# Nanobody replacements at the SpoIIID interface

The target is sporulation stage III transcriptional regulator SpoIIID, from Clostridia: MVLSDDDLILLAEYMIINRATVRQAAAKFGVSKSGVHSAVTLRLKQIDTGRAHEVSGVLQENREARARRGGLAVWQKKRSINDREVLMV

The starting nanobody, numbered sequentially like the target, is: QVQLQESGGGLVQAGGSLRVSCAASGRTDSIFATAWFRQAPGKEREFLAAMLFVGRTEYGDSVRGRFTISRDYAKNSVDLQLDGLRPEDTAVYYCAAILGVRNRGRAESYDYWGQGTQVTVSS

Computed backbone of the complex, before any changes:
């Protein structure tokens, strides 16, 4: 699906103001996640390089936050298993 | 599963003013934009104005400057102030909601519609 230039800028502003994930933006705008990602990473650079840069920062922040949550969850699962082994001694 | 209900229609003399209101219920957090259209007898529905969820407004060319769309937070409604009314503004006024970033000026884009409210302008 192809957004108008004005609506692509609106999408970008929404993501910047709300620190929105691609999933959140896709749901709000009624478009696919891949459509949001390609529009803001490729097409947006052609019409508004400043907002494209800001959105790339939001995407990076969200990737880093997701990685921290995933890593913490794995660490907590390993710790829980180890605690059970110690108690069985 | 959005429901829309218009109110505020009626009979008014030329040069007068009227405010029509659109109350939304149901999954209102899913609304991308709320818009007003009108339909006169024998004509297609005409886009008047839209209120986007971020507060941005969009107007049709024929009514720019005479009609004003606004959000009434106390009533949780999207209102259209109709000023400088003329007999040719006589129509059924419809509220509509769109759930995504489609063309707001086209009636075919809208997912939900109210029942309409009659506005009649006498000469």
């Amino acid at each position: 699906m192809v957004l108008s230039d004005d609506d692509l800028i609106l999408l970008a502003e929404y993501m910047i103001i709300n620190r929105a994930t691609v999933r959140q933006a896709a749901a709000k705008f009624g478009v696919s996640k891949s459509g949001v990602h390609s529009a803001v990473t490729l097409r947006l650079k052609q019409i508004d390089t400043g907002r494209a840069h800001e959105v790339s920062g939001v995407l990076q922040e969200n990737r880093e936050a997701r990685a921290r949550r995933g890593g913490l969850a794995v660490w907590q699962k390993k710790r829980s298993i180890n605690d059970r082994e110690v108690l069985m001694v | 599963q959005v429901q829309l209900q218009e109110s505020g229609g009626g009979l008014v003399q030329a040069g007068g003013s009227l405010r029509v209101s659109c109350a939304a219920s149901g999954r209102t957090d899913s609304i991308f934009a709320t818009a007003w259209f009108r339909q006169a007898p024998g004509k297609e529905r005409e886009f008047l104005a839209a209120m986007l969820f971020v507060g941005r407004t969009e107007y049709g060319d024929s009514v720019r400057g005479r009609f004003t769309i606004s959000r009434d937070y106390a009533k949780n409604s999207v209102d259209l102030q109709l000023d400088g009314l003329r007999p040719e503004d006589t129509a059924v006024y419809y509220c509509a909601a769109i759930l995504g970033v489609r063309n707001r000026g086209r009636a075919e884009s809208y997912d939900y519609w109210g029942q309409g409210t009659q506005v009649t302008v006498s000469s």

All structures and binding effects here are computed predictions, not measurements.

## L99Y

The first design replaces L with Y at position 99 in CDR3, where leucine grazes target K28. Predicted affinity is essentially unchanged. Tyrosine finds no lasting contact, so the leucine's probably matters little. The starting sequence remains the parent, the best design so far.

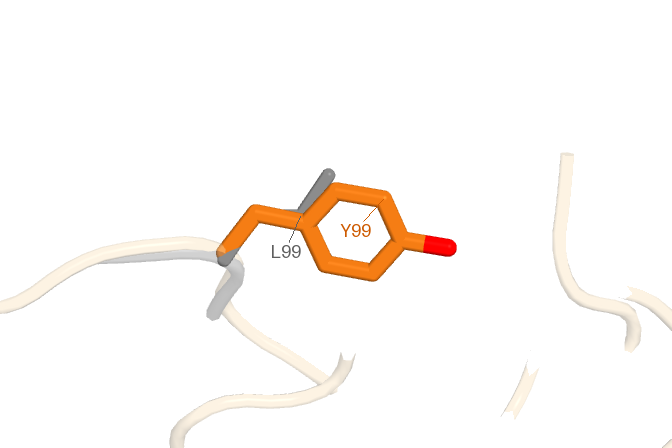
L99Y, with the old side chain gray and the new orange; target residues would be blue, but none is near enough to draw. The close-ups each come from a single predicted structure, whose polar contacts are dashed; a bond that most other predictions lack is treated as absent in the text.

## V101A

Next is V to A at position 101 in CDR3. Valine rests against target L3, D7 and F29 and makes a backbone-to-backbone hydrogen bond with F29. The replacement is predicted to improve binding greatly and gives the new parent. Alanine keeps only the F29 contact and hydrogen bond. Losing the branched side chain may let the loop settle closer.

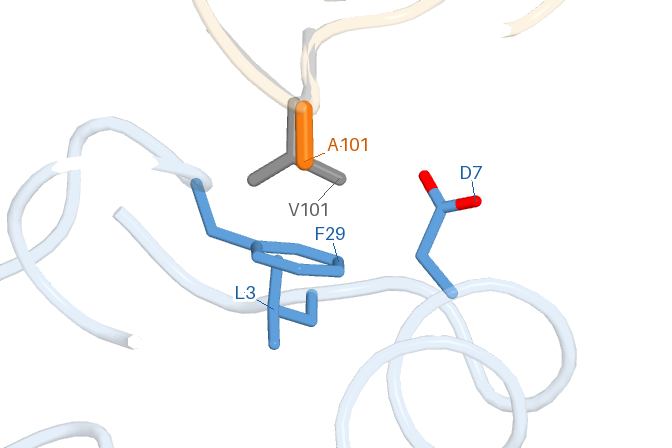
V101A near target L3, D7 and F29, with the old binder overlaid on the new pose.

## S30R

S to R at position 30 alters a CDR1 residue with no stable target contact. It is predicted to be harmless but no help, and is dropped. Arginine merely brushes target K28, an unpromising partner for another positive charge.

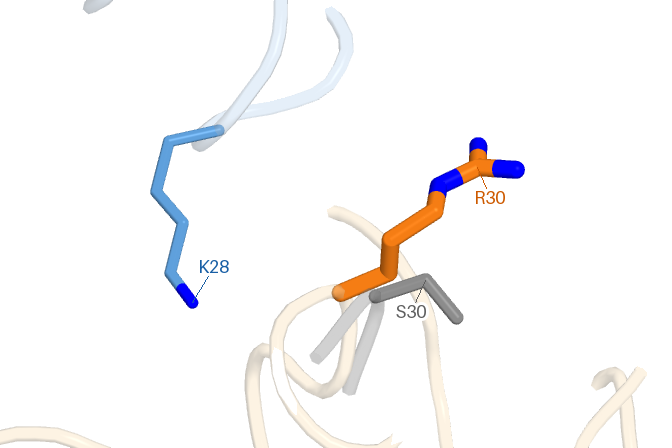
S30R beside target K28.

## G100L

With G to L at position 100, CDR3 loses a glycine that lightly meets target F29 and G30. Predicted affinity is far lower, and no reliable pose emerges. There may be no room for leucine, or the loop may need glycine's backbone freedom.

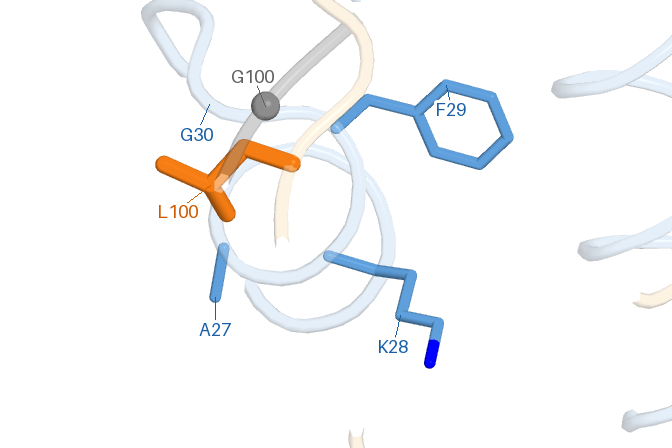
G100L with target A27, K28, F29 and G30.

## R102F

R to F at position 102 removes a CDR3 arginine lying against target M1. This is predicted to impair binding severely, leaving the binder's placement uncertain. A rigid ring may suit the target's N-terminus less than a flexible, charged chain.

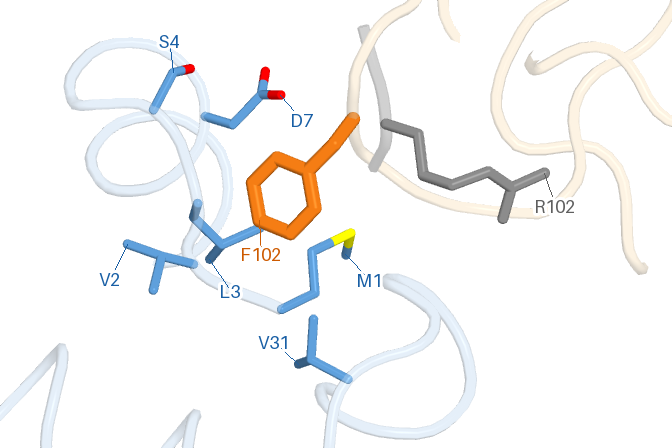
R102F overlaid on the parent's pose, near target M1, L3 and D7.

## D29Y

The replacement D to Y at position 29 affects a CDR1 residue whose backbone hydrogen-bonds to target K28. It is predicted to be very harmful, and no convincing complex forms. A backbone bond needs no particular side chain, so aspartate may contribute through loop shape or charge.

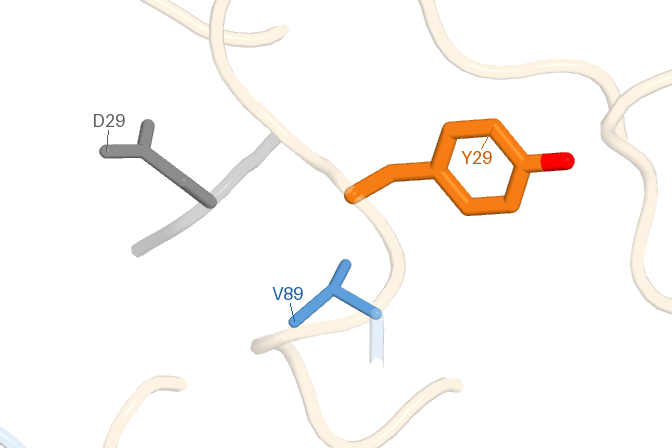
D29Y overlaid on the parent's pose, near target V89.

## T28L and F53Y

This design pairs T to L at position 28 in CDR1 with F to Y at position 53 in CDR2. Threonine makes no consistent contact, while phenylalanine nestles against target Y14, K28 and F29. Predicted affinity falls sharply. Leucine gains nothing, tyrosine keeps only K28, and binder R56 loses its salt bridge to target E13. The damage appears centered on CDR2, though the pair cannot separate the causes.

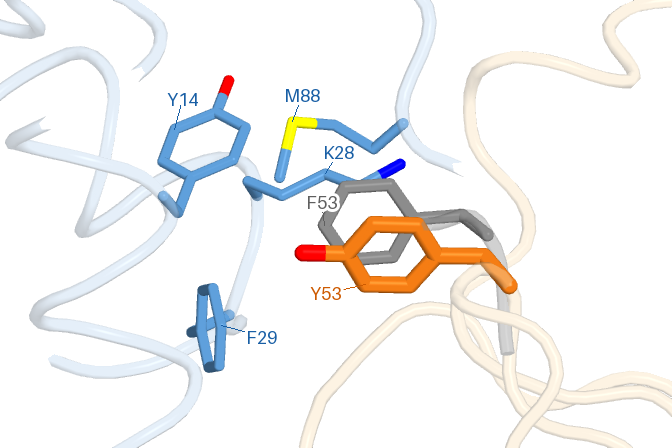
F53Y among target Y14, K28 and F29.

## I31W and L99G

I to W at position 31 in CDR1 comes with L to G at position 99. The isoleucine's backbone hydrogen-bonds to target K28, which the leucine skims. Together they are predicted to impair binding. Both new residues only graze K28, and the hydrogen bond is gone. Tryptophan may displace CDR1, or glycine may loosen CDR3.

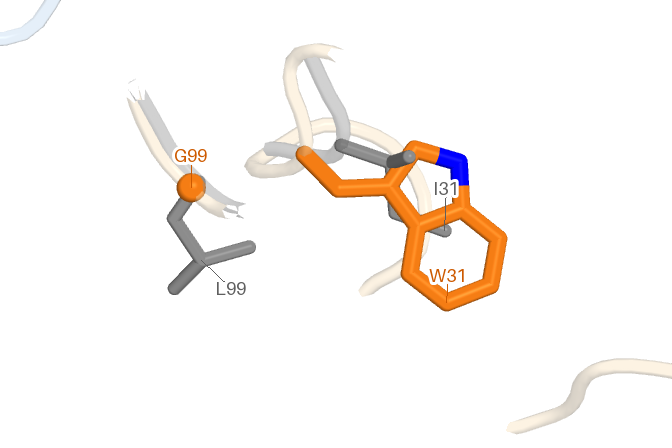
I31W and L99G, with no target residue near enough to draw.

## I31E

I to E at position 31 revisits the residue whose backbone holds target K28. Predicted affinity is much lower, with no dependable pose. A nearby lysine does not guarantee a salt bridge, and isoleucine's nonpolar branch may be what positions this backbone.

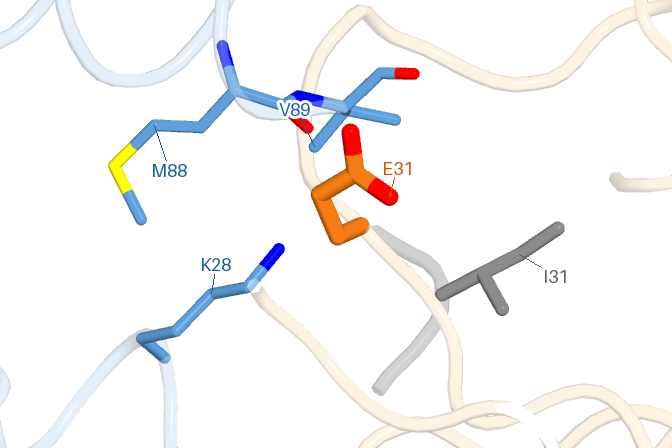
I31E overlaid on the parent's pose, near target K28, M88 and V89.

## R56K and A101Y

Here R to K at position 56 in CDR2 accompanies A to Y at position 101. Arginine forms the salt bridge with target E13, and alanine sits against target F29, bonded backbone to backbone. The pair is predicted to be very harmful and yields no trustworthy pose. Crowding by tyrosine would fit the earlier gain from alanine, but lysine may share the blame.

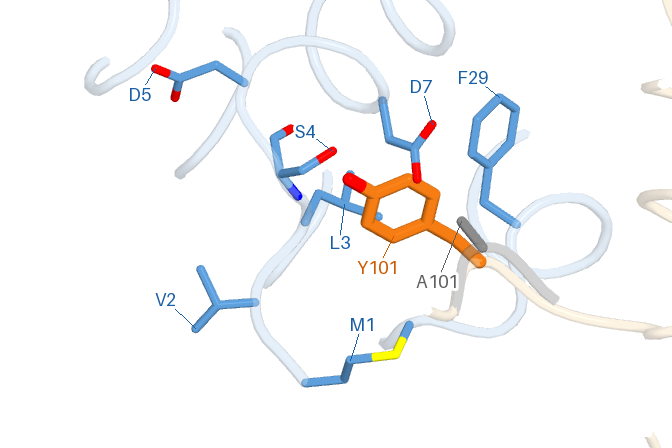
A101Y overlaid on the parent's pose, near target L3, D7 and F29.

## F53Y and R56K

F to Y at position 53 now joins R to K at position 56, changing the ring that meets target Y14, K28 and F29 and the bridge to target E13. Predicted affinity is lower. Tyrosine loses F29, while lysine gives up E13 and just reaches target D6. Positive charge alone seems not to reproduce arginine's reach and hydrogen-bonding geometry.

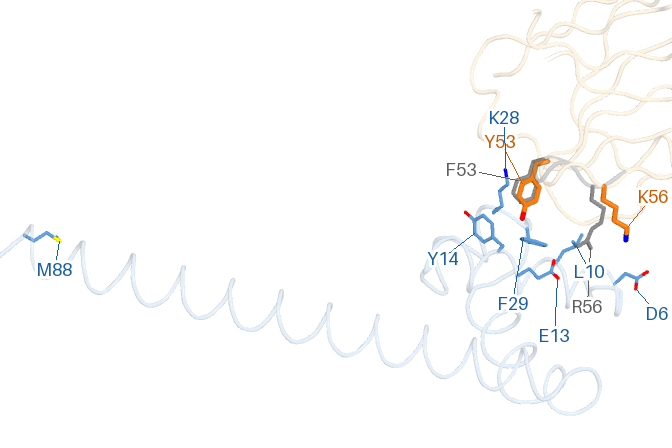
F53Y and R56K with target D6, L10, E13, Y14, K28 and F29.

## L52P

L to P at position 52 changes a CDR2 residue in slight contact with target L10. It is predicted to impair binding badly, and the pose becomes unreliable. So small a contact hardly explains this; proline probably distorts the backbone that presents binder F53.

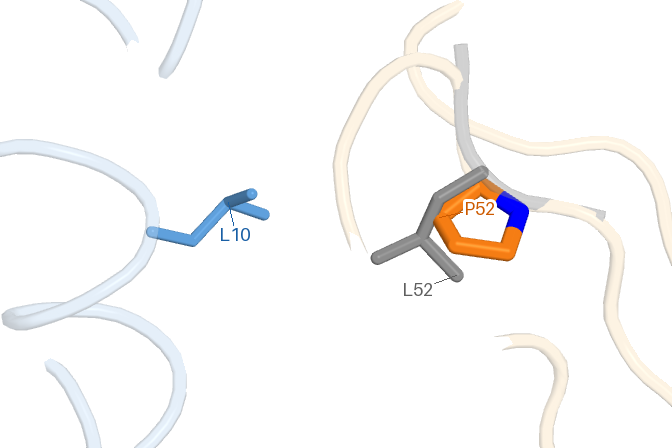
L52P overlaid on the parent's pose, near target L10.

## F32V

In CDR1, F to V at position 32 removes a ring that leans on target F29. Predicted affinity drops steeply, with no well-defined complex. Valine is also hydrophobic, but presumably too short to replace the aromatic contact.

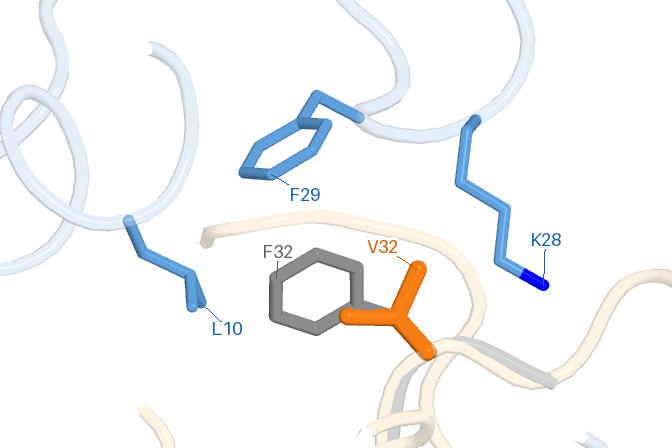
F32V overlaid on the parent's pose, near target L10, K28 and F29.

## F53Y

F to Y at position 53 now stands alone, at the ring contacting target Y14, K28 and F29. It is predicted to be very harmful by itself. Tyrosine retains Y14 and K28 but loses F29, as in every design carrying it. The hydroxyl probably fits poorly in this largely nonpolar site and shifts the ring.

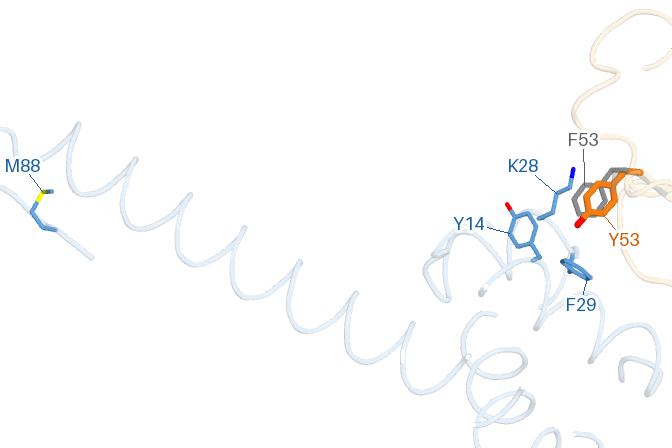
F53Y with target Y14, K28, F29 and M88.

## S30R and V54S

S to R at position 30 returns with V to S at position 54 in CDR2. Serine 30 has no steady partner, and valine lies against target L10. The pair is predicted to improve binding and becomes the parent. Arginine stays unengaged and the new serine only skims L10, but binder F53 now reaches L10. Since S30R alone made no clear difference, V54S is the likelier cause, perhaps by making room for that ring.

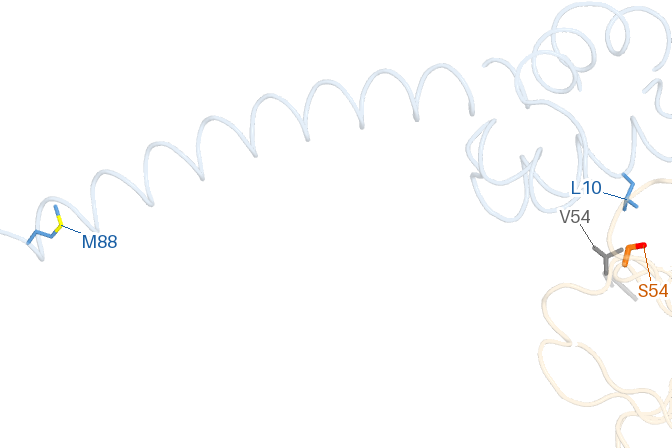
V54S near target L10 and M88.

## F53I

F to I at position 53 replaces the ring that now spans target L10, Y14, K28 and F29. Predicted affinity is far lower, and no credible pose appears. Hydrophobicity seems insufficient without a broad, flat face.

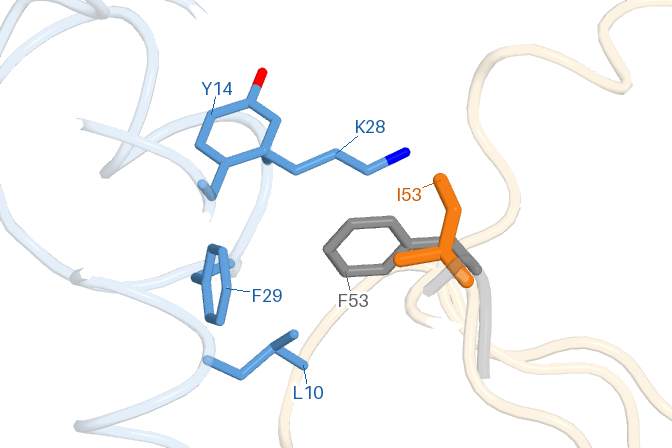
F53I overlaid on the parent's pose, among target L10, Y14, K28 and F29.

## F32Q and R56G

This design combines F to Q at position 32 with R to G at position 56. Phenylalanine contacts target F29. Arginine lies along target L10, hydrogen-bonds to the D6 backbone and bridges to E13. The replacements are predicted to impair binding heavily, leaving no settled pose. Each removes a substantial contact, so either could be responsible.

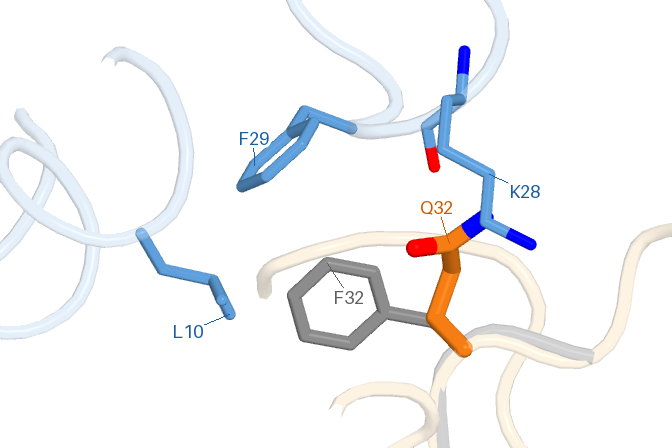
F32Q overlaid on the parent's pose, near target L10, K28 and F29.

## S54T and A101S

S to T at position 54 comes with A to S at position 101. The original serine grazes target L10, and alanine contacts and hydrogen-bonds to target F29. The combination is predicted to be harmful. Serine 101 keeps both interactions and adds a hydrogen bond to target D7. Threonine still grazes L10, but binder F53 loses it. Threonine's valine-like branch may obstruct that ring, although a cost from serine 101 remains possible.

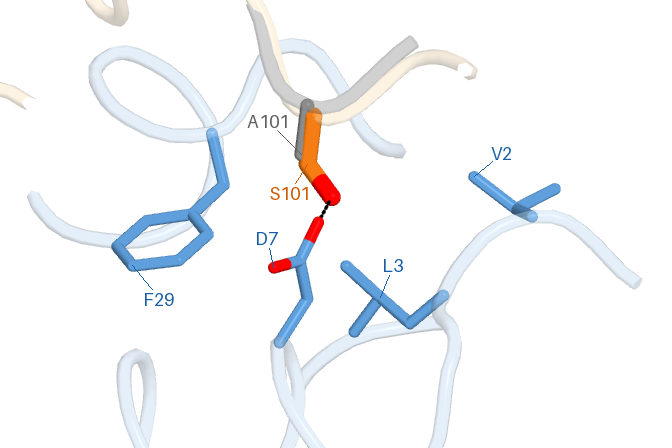
A101S with target V2, L3, D7 and F29.

## S54W

S to W at position 54 enlarges the residue that brushes target L10. Predicted affinity is much lower. Tryptophan meets target L10, Y14 and F29, but the pose shifts: binder I31 loses its hydrogen bond to target K28, and binder F53 leaves L10. Binder E58 escapes its like-charge neighbor, target D7, apparently without making up the loss. Tryptophan seems to compete for the surface F53 uses.

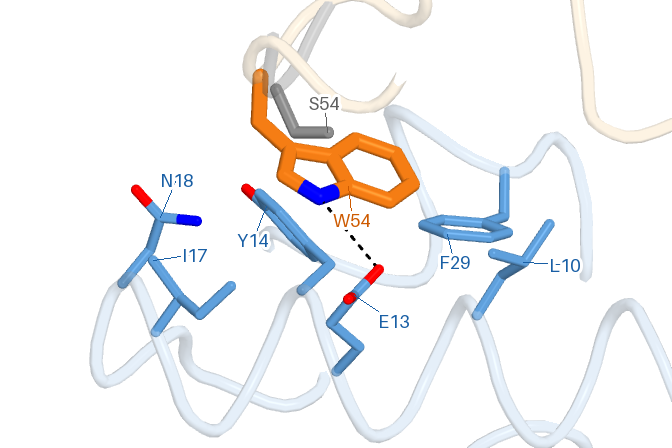
S54W near target L10, Y14 and F29, with the old binder overlaid on the new pose.

## The resulting design

The best design carries S30R, V54S and V101A: QVQLQESGGGLVQAGGSLRVSCAASGRTDRIFATAWFRQAPGKEREFLAAMLFSGRTEYGDSVRGRFTISRDYAKNSVDLQLDGLRPEDTAVYYCAAILGARNRGRAESYDYWGQGTQVTVSS

Its predicted affinity is far higher than at the start, with moderate confidence in the modelled interface.

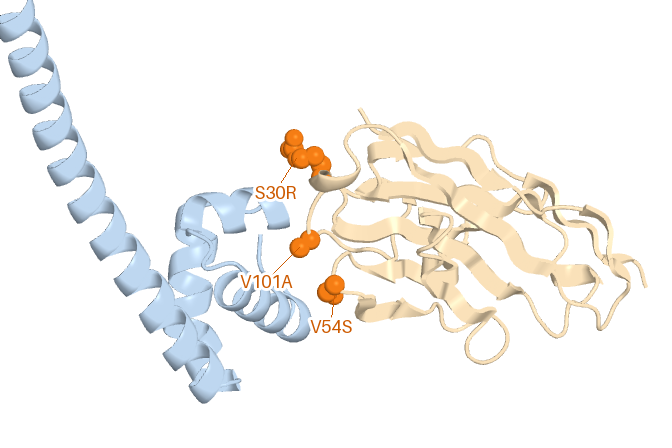
The final complex, target pale blue and binder pale orange, with changed side chains as orange spheres.

## What SpoIIID wants from a binder

The predictions favor phenylalanine at binder positions 53 and 32, the first covering target L10, Y14, K28 and F29, the second meeting F29. They also favor keeping arginines at the acidic helical surface: binder R56 with target E13 and the D6 backbone, and binder R104, never varied here, with D7. Binder E58 remains near D7, a possible repulsion that no replacement tests.

Backbone hydrogen bonds complete the modelled interface, from binder D29 and I31 to target K28 and from binder A101 to target F29. Small residues are favored beside the main contacts: glycine at binder position 100, alanine at 101 and probably serine at 54. Positions 30 and 99 each tolerate a larger residue without predicted gain.

The predictions argue against bulk at binder positions 54 and 100, a hydroxyl on ring 53, aliphatic substitutes for either phenylalanine, proline at 52, glutamate at 31, and aromatics at 29 or 102. An added contact is not expected to help if it displaces those already holding the binder in place.